# Designing a minibinder against a bacterial ketosteroid isomerase-like protein

The target was a ketosteroid isomerase-like protein from bacteria.

Target sequence: MSETERDTETQVLAAADALIDAFARHDRDVYFAAFAADASFVFHHVSEPLPTRAAYEALWRQWEREDGFRVLGCESRARSVQCIGDVALFVHNVRTRVATHAGSETLDERETIAFAKRGGQWLAVHEHLSPHACTAVHDAVNESEVCA

Starting binder: NRDELIVDAFRRELREVYIYISNQFAHSKDLEKVRDFARLVLRVLEKFMEEIKDLDDEASEAMYRVAEFYYRKIKRLLDKN

Here is the predicted structure of the unmutated complex.
Amino acid sequence: MSETERDTETQVLAAADALIDAFARHDRDVYFAAFAADASFVFHHVSEPLPTRAAYEALWRQWEREDGFRVLGCESRARSVQCIGDVALFVHNVRTRVATHAGSETLDERETIAFAKRGGQWLAVHEHLSPHACTAVHDAVNESEVCA
Amino acid sequence: NRDELIVDAFRRELREVYIYISNQFAHSKDLEKVRDFARLVLRVLEKFMEEIKDLDDEASEAMYRVAEFYYRKIKRLLDKN
């Protein structure tokens, strides 16, 4: 890996850290500012892709109003970055603690965030969120993989 | 504690049921089947809430809140579709 690629990876990891920290603090302004306006989102818990940052922000505010949605914390693990010019793929396992009117819960998920360099800044342009592969229907005789 | 684990499992199961119904309304070719399933789930939640409404222990109160939350979310999906 070249020195320039290492510097780029460091910049992308810093952008990812800032995005994750803002999300963990439920800081809407900082969190949504980490995305490009034309960012798109695929969430396993949302039935249709969201085509813009504004669409996601509207849904987030709806969750706050209707469900009492709050992010209580977020932990990022198993991080990797692949840089291809001015585009980077950030992949991690994420554990999120959320609250709603139904109480609090912990979600284990896998996430890919695509970053693009725009105006000298790394902005998230796409997020894909999938469930962590953890189910009671996996091999019950074998303990090789267990989600609590 | 055991009560917290039971409530957590109940919440997780209802979240998955809600996600399933939401995805089916968006993508299924047979919407009336989805409506029938959603109505069934609502009837089960109503019966469950009625059966536990007068129990005053912490776990029963927590399970009532979870059932009521997902009842409202599923009803909104059904009303919208």

All structures and outcomes described here were predicted by computation and judged at the binding interface, not measured.

## The target's acidic residues and the loop around Ala102

The first variant combined S22K, F69Y, K73S and R76L, and ranked far below the starting design. On binder helix 3, Phe69 had rested against target Asp67, Thr100, His101 and Ala102, while Lys73 and Arg76 formed salt bridges with target Asp67 and Glu66, respectively. Ser22, on binder helix 1, had only grazed target Ser47. The variant could not be placed reliably on the target, and no single substitution could be blamed.

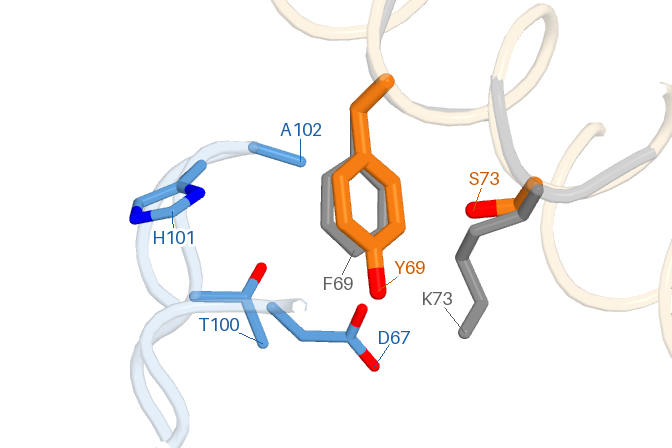
F69Y and K73S on the earlier pose, with old side chains gray, new ones orange, and target Asp67, Thr100, His101 and Ala102 blue. The close-ups each come from a single predicted structure, whose polar contacts are dashed; the text counts only contacts that most of the models share.

R15P, A26V, K73I and R76Q together ranked lower, with an uncertain pose. Binder Arg15 had paired with target Glu105 and leaned on Leu107, while binder Ala26 brushed target Ser47 and Glu48. The salt-bridging charges were gone, and proline, which lacks a backbone NH, may also have distorted helix 1.

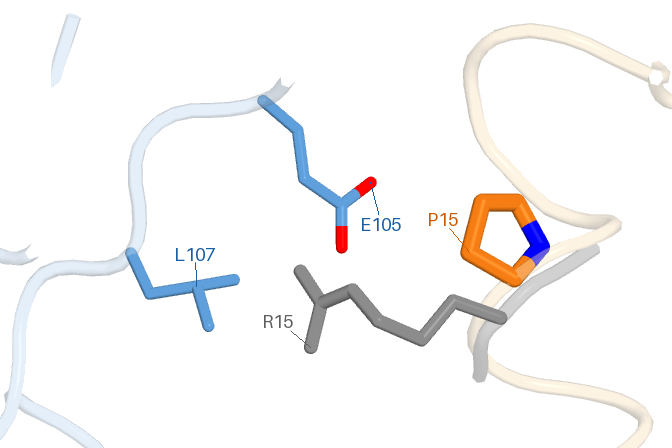
R15P laid onto the earlier pose, beside target Glu105 and Leu107.

F10Y alone was strongly disfavored by the calculation. Binder Phe10, on helix 1, had no stable target contact, so the contacts did not explain why an added hydroxyl left the pose unresolved.

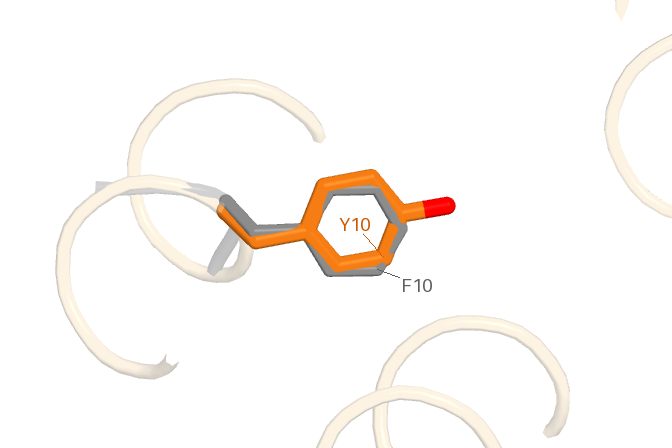
F10Y on the earlier pose, with no target residue near enough to draw.

The predicted effect of V66T was strongly negative. Val66, on binder helix 3, had sat against target Ala102, and the variant had no dependable pose. Threonine has nearly valine's shape but replaces a methyl with a hydroxyl, which suggested that this spot preferred a nonpolar surface.

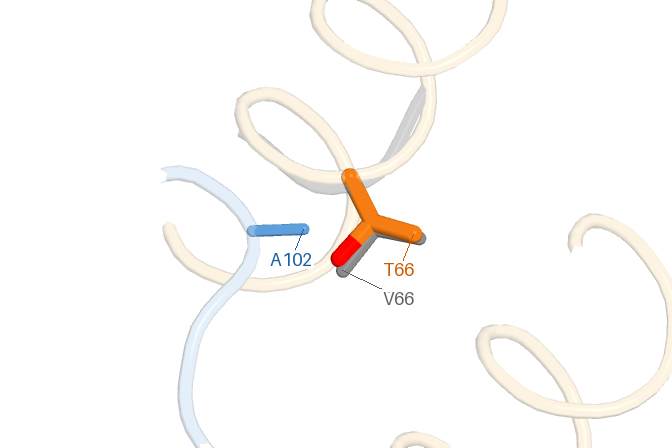
V66T on the earlier pose, next to target Ala102.

A variant with H27T, R65T, K73H and R76Y ranked far lower. Binder His27 had hydrogen-bonded to the backbone of target Ser47, and binder Arg65 had skimmed target His101. The new contacts were uncertain, but losing the hydrogen bond and the charges facing target Glu66 and Asp67 may have contributed.

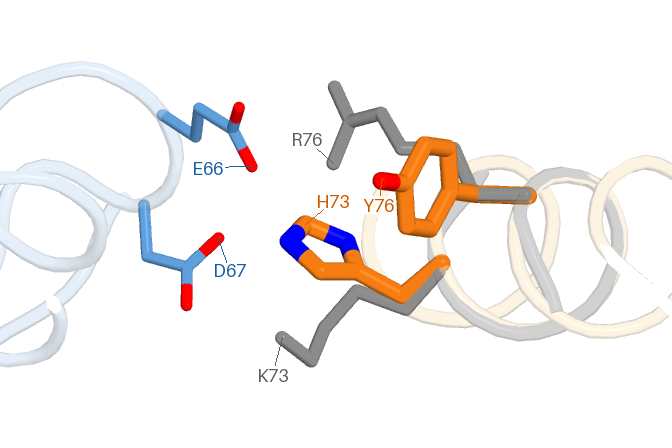
K73H and R76Y on the earlier pose, with target Glu66 and Asp67.

Combining N23L, R65I, F69M and K73E gave a design far inferior by the score, again without a reliable pose. Binder Asn23 had lightly touched target His44 and Ser47. The likelier costs lay on helix 3, where methionine replaced a broad aromatic ring and glutamate would face the like charge of target Asp67.

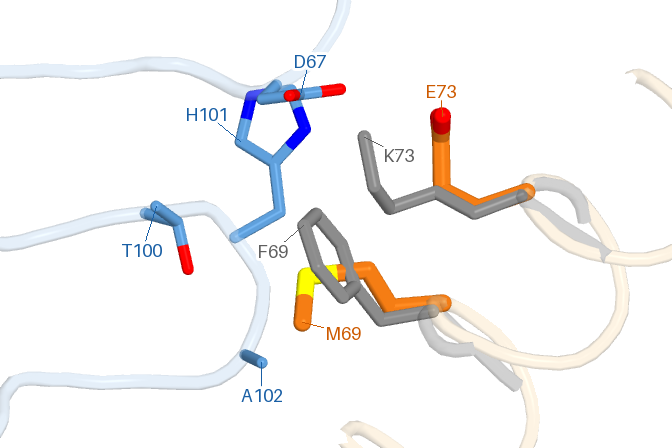
F69M and K73E on the earlier pose, with target Asp67, Thr100, His101 and Ala102.

## Binder positions outside the contact surface

E13R ranked far higher than the starting design and became the running best. Neither glutamate nor arginine at this helix 1 position made a steady target contact, so the contacts offered no explanation. One possibility was that a more positive binder suited this acidic target.

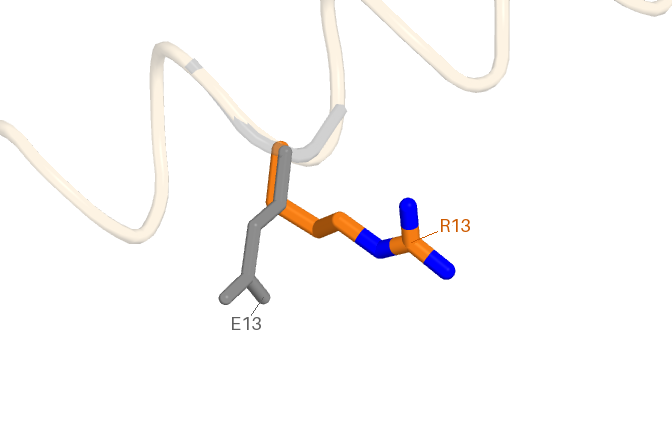
E13R, with no target residue near enough to draw.

Adding F37Y to that design had a negative predicted effect. Neither ring, on binder helix 2, engaged the target. Binder Arg72 gained a salt bridge with target Asp67, which left the decline unexplained and showed that an extra contact need not raise the rank.

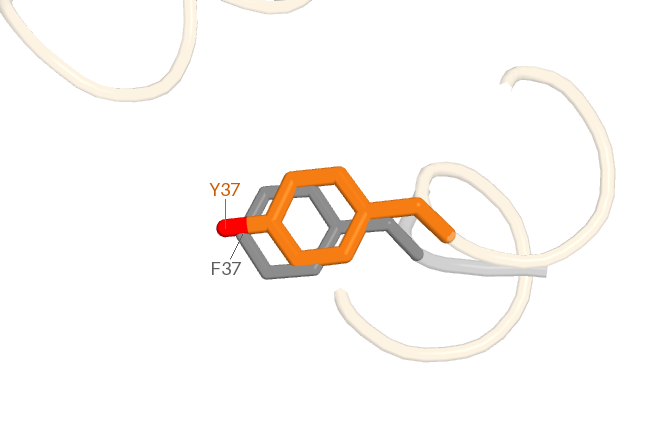
F37Y, with no target residue within drawing range.

## Helix 1 between target Glu105 and the His44–Glu48 loop

R11Y, R15L, V66L and F69W were together strongly disfavored. Binder Arg11 had hydrogen-bonded to the backbone of target Ala102 and Ser104 and lain against Gly103 and Glu105. No trustworthy pose emerged. Tyrosine probably could not reproduce those bonds, Leu15 could not form the binder's salt bridge to target Glu105, and the larger helix 3 residues may have crowded target Ala102.

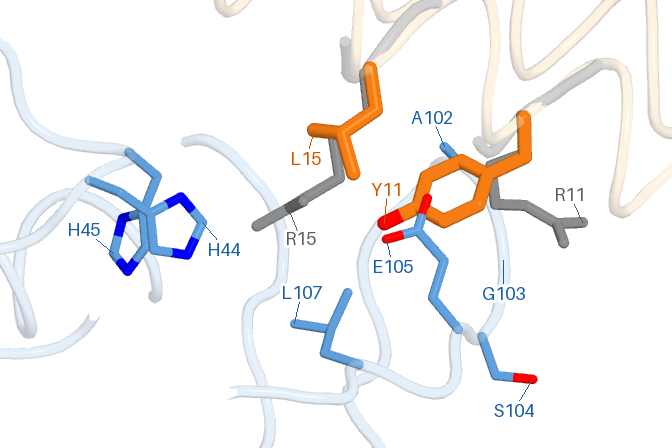
R11Y and R15L on the earlier pose, with target His44, His45, Ala102 to Glu105, and Leu107.

R12S, S22L and V44A ranked higher, and all three were carried forward. Where binder Ser22 had only grazed target Ser47, leucine lay against target His45, Val46 and Ser47, plausibly burying more surface, although its contribution was not isolated. Binder position 12 still just brushed target Glu105, and position 44 stayed out of contact. Elsewhere, binder Arg72 gained a salt bridge with target Asp67, while the binder lost its Arg15 salt bridge and His27 hydrogen bond.

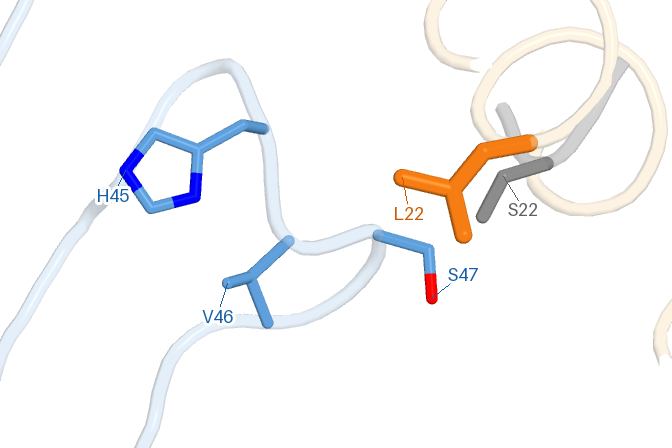
S22L beside target His45, Val46 and Ser47.

With R11Y, S12K and F69Q, the design fell far below the new running best. Binder Ser12 had made little contact, so the more plausible losses were the hydrogen bonds of Arg11 and the ring of Phe69, both directed at the target's Ala102 loop. The pose was too uncertain to confirm this.

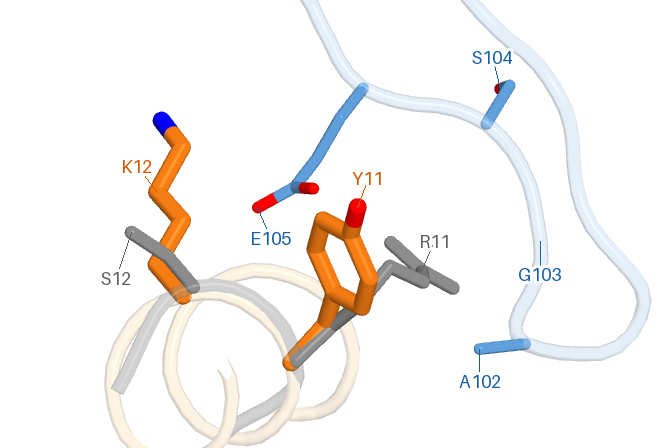
R11Y and S12K on the earlier pose, with target Ala102 to Glu105.

I19Y, F69N and R76N had a strongly negative predicted effect and gave no clear pose. Binder Ile19 had nestled against target His45, where tyrosine may have been too bulky. The small, polar asparagines could hardly replace the aromatic packing and salt bridge on helix 3.

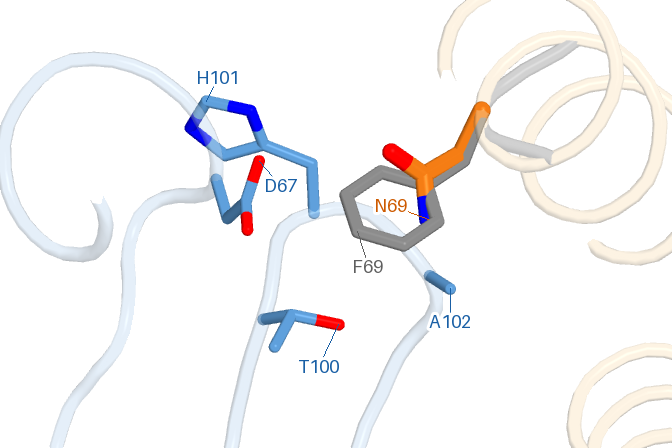
F69N on the earlier pose, with target Asp67, Thr100, His101 and Ala102.

## The binder's framework and the rim of the interface

The calculation favored L14A, E16T, F48V and L78Y, making this variant the running best. None of these positions, spread over all three helices, held a steady target contact before or after. Binder His27 regained its hydrogen bond to the backbone of target Ser47, while binder Lys73 lost packing against target Asp67 but still formed a salt bridge. The benefit may have come indirectly, through the way the helices settled together.

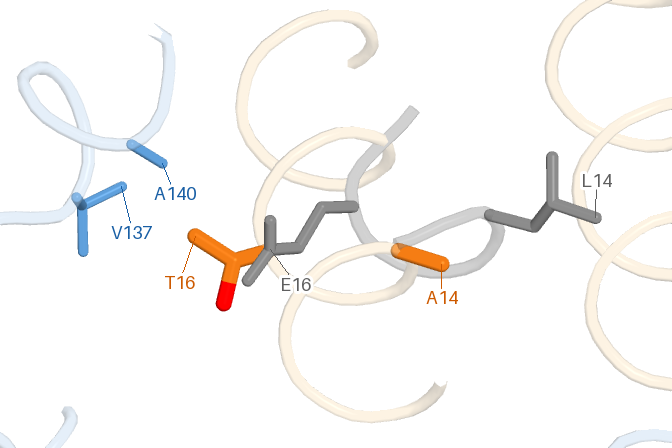
E16T and L14A, with target Val137 and Ala140.

S12P alone ranked far lower. Proline, like serine, scarcely reached target Glu105, but the neighboring binder Arg11 lost its packing against target Gly103. Proline probably disturbed the helix that positioned this arginine.

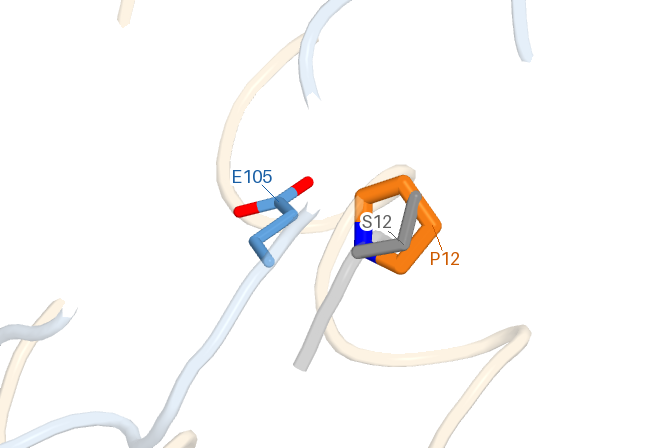
S12P near target Glu105.

S12D, L22A and A26D were far inferior by the score. Binder Asp12 and Asp26 came close to target Glu105 and Glu48, respectively, and binder Ala22 kept only a faint touch on target Ser47. The pose shifted. Binder Asp26 packed against and hydrogen-bonded to target Ser47, and binder Arg11 gained packing against target Ala102, but charge repulsion and the lost leucine apparently outweighed these gains.

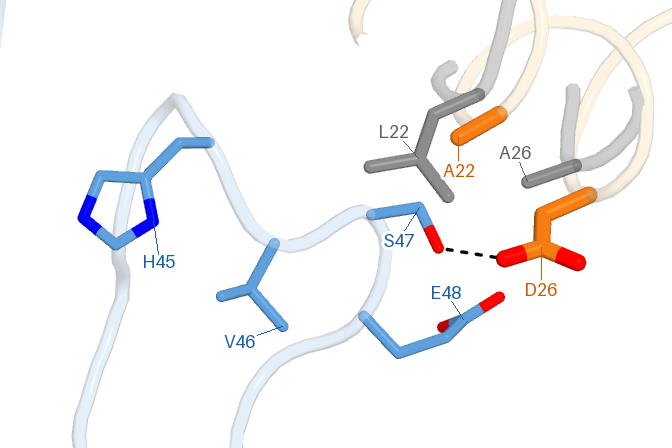
A26D and L22A beside target His45, Val46, Ser47 and Glu48.

S12E, R13N and R72K together ranked lower. Binder Glu12 remained in marginal contact with target Glu105. The light touches of binder Arg13 on target Ala140 and of binder Arg72 on target Glu66 disappeared, as did the packing of binder Arg11 against target Gly103. The more negative charge may also have counted against it.

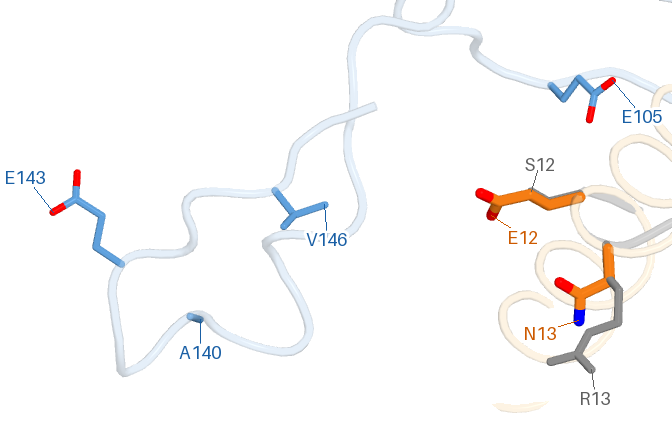
S12E and R13N, with target Glu105, Ala140, Glu143 and Val146.

## Arginines facing the target

R76Q ranked about level with the running best and was not carried forward. Glutamine gave up the salt bridge to target Glu66 and found no stable partner, while binder Lys73 regained packing against target Asp67. That bridge therefore seemed dispensable here, hinting that earlier variants altered at position 76 had suffered mainly from their other substitutions.

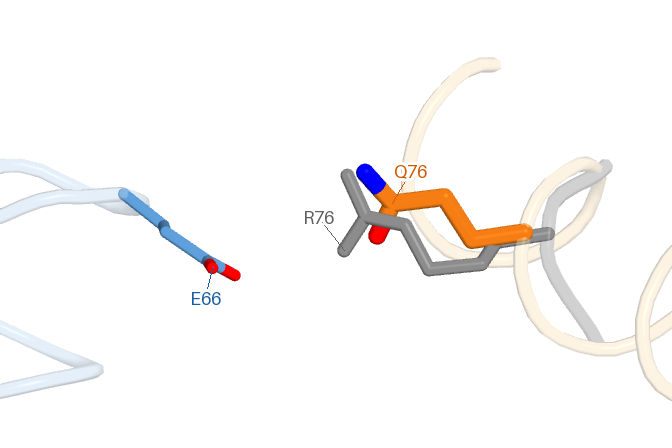
R76Q beside target Glu66.

R11S was strongly disfavored. Serine formed a hydrogen bond to target Glu105, but lost arginine's bonds to the backbone of target Ala102 and Ser104, along with its packing. The short side chain presumably could not reach that backbone.

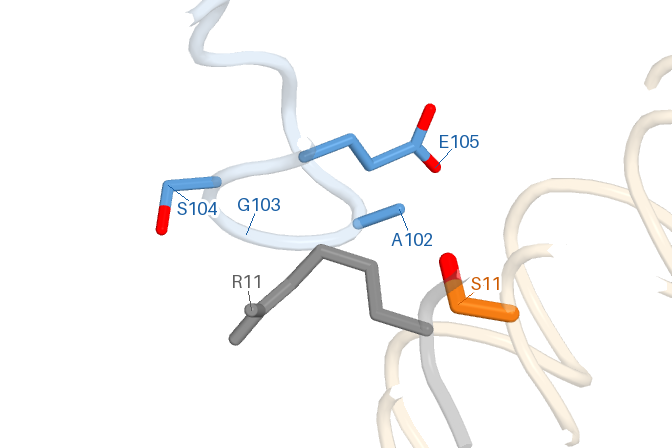
R11S with target Ala102, Gly103, Ser104 and Glu105.

## The interface as a whole

The best design overall carried R12S, E13R, L14A, E16T, S22L, V44A, F48V and L78Y. It ranked far above the start, and its confidently predicted interface also included a hydrogen bond from binder Asn23 to the backbone of target His44.

Final binder: NRDELIVDAFRSRARTVYIYILNQFAHSKDLEKVRDFARLVLRALEKVMEEIKDLDDEASEAMYRVAEFYYRKIKRLYDKN

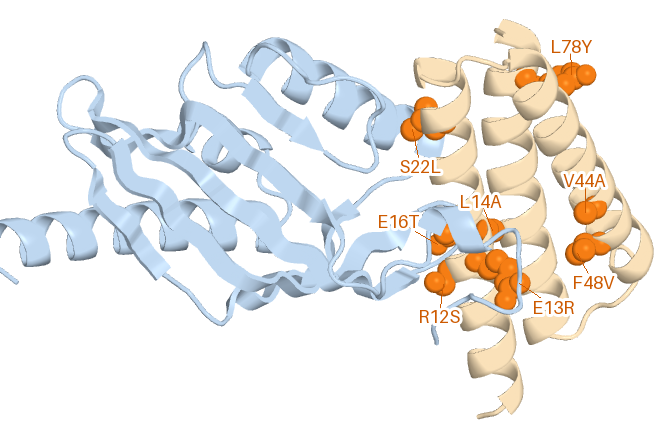
The final complex, with the target pale blue, the binder pale orange, and side chains that differ from the start as orange spheres.

The predictions favored a binder that engaged two target loops. At the loop around target Ala102, single substitutions supported a long hydrogen-bond donor at binder position 11 (arginine) and a nonpolar side chain at 66 (valine). Binder Phe69 also appeared important, although it was only replaced in combinations. Along the target's His44–Glu48 loop, the favored design offered aliphatic Ile19 and Leu22, with Asn23 and His27 bonding to the target backbone. It also kept Arg15 against target Leu107 and Lys73 paired with target Asp67, whereas Arg76 was replaceable by glutamine. Arginine was strongly favored over glutamate at binder position 13, despite making little contact.

The calculation disfavored variants with proline in helix 1, a hydroxyl introduced at binder position 10, 37 or 66, or, in combined substitutions, acidic side chains facing target Glu48, Asp67 or Glu105.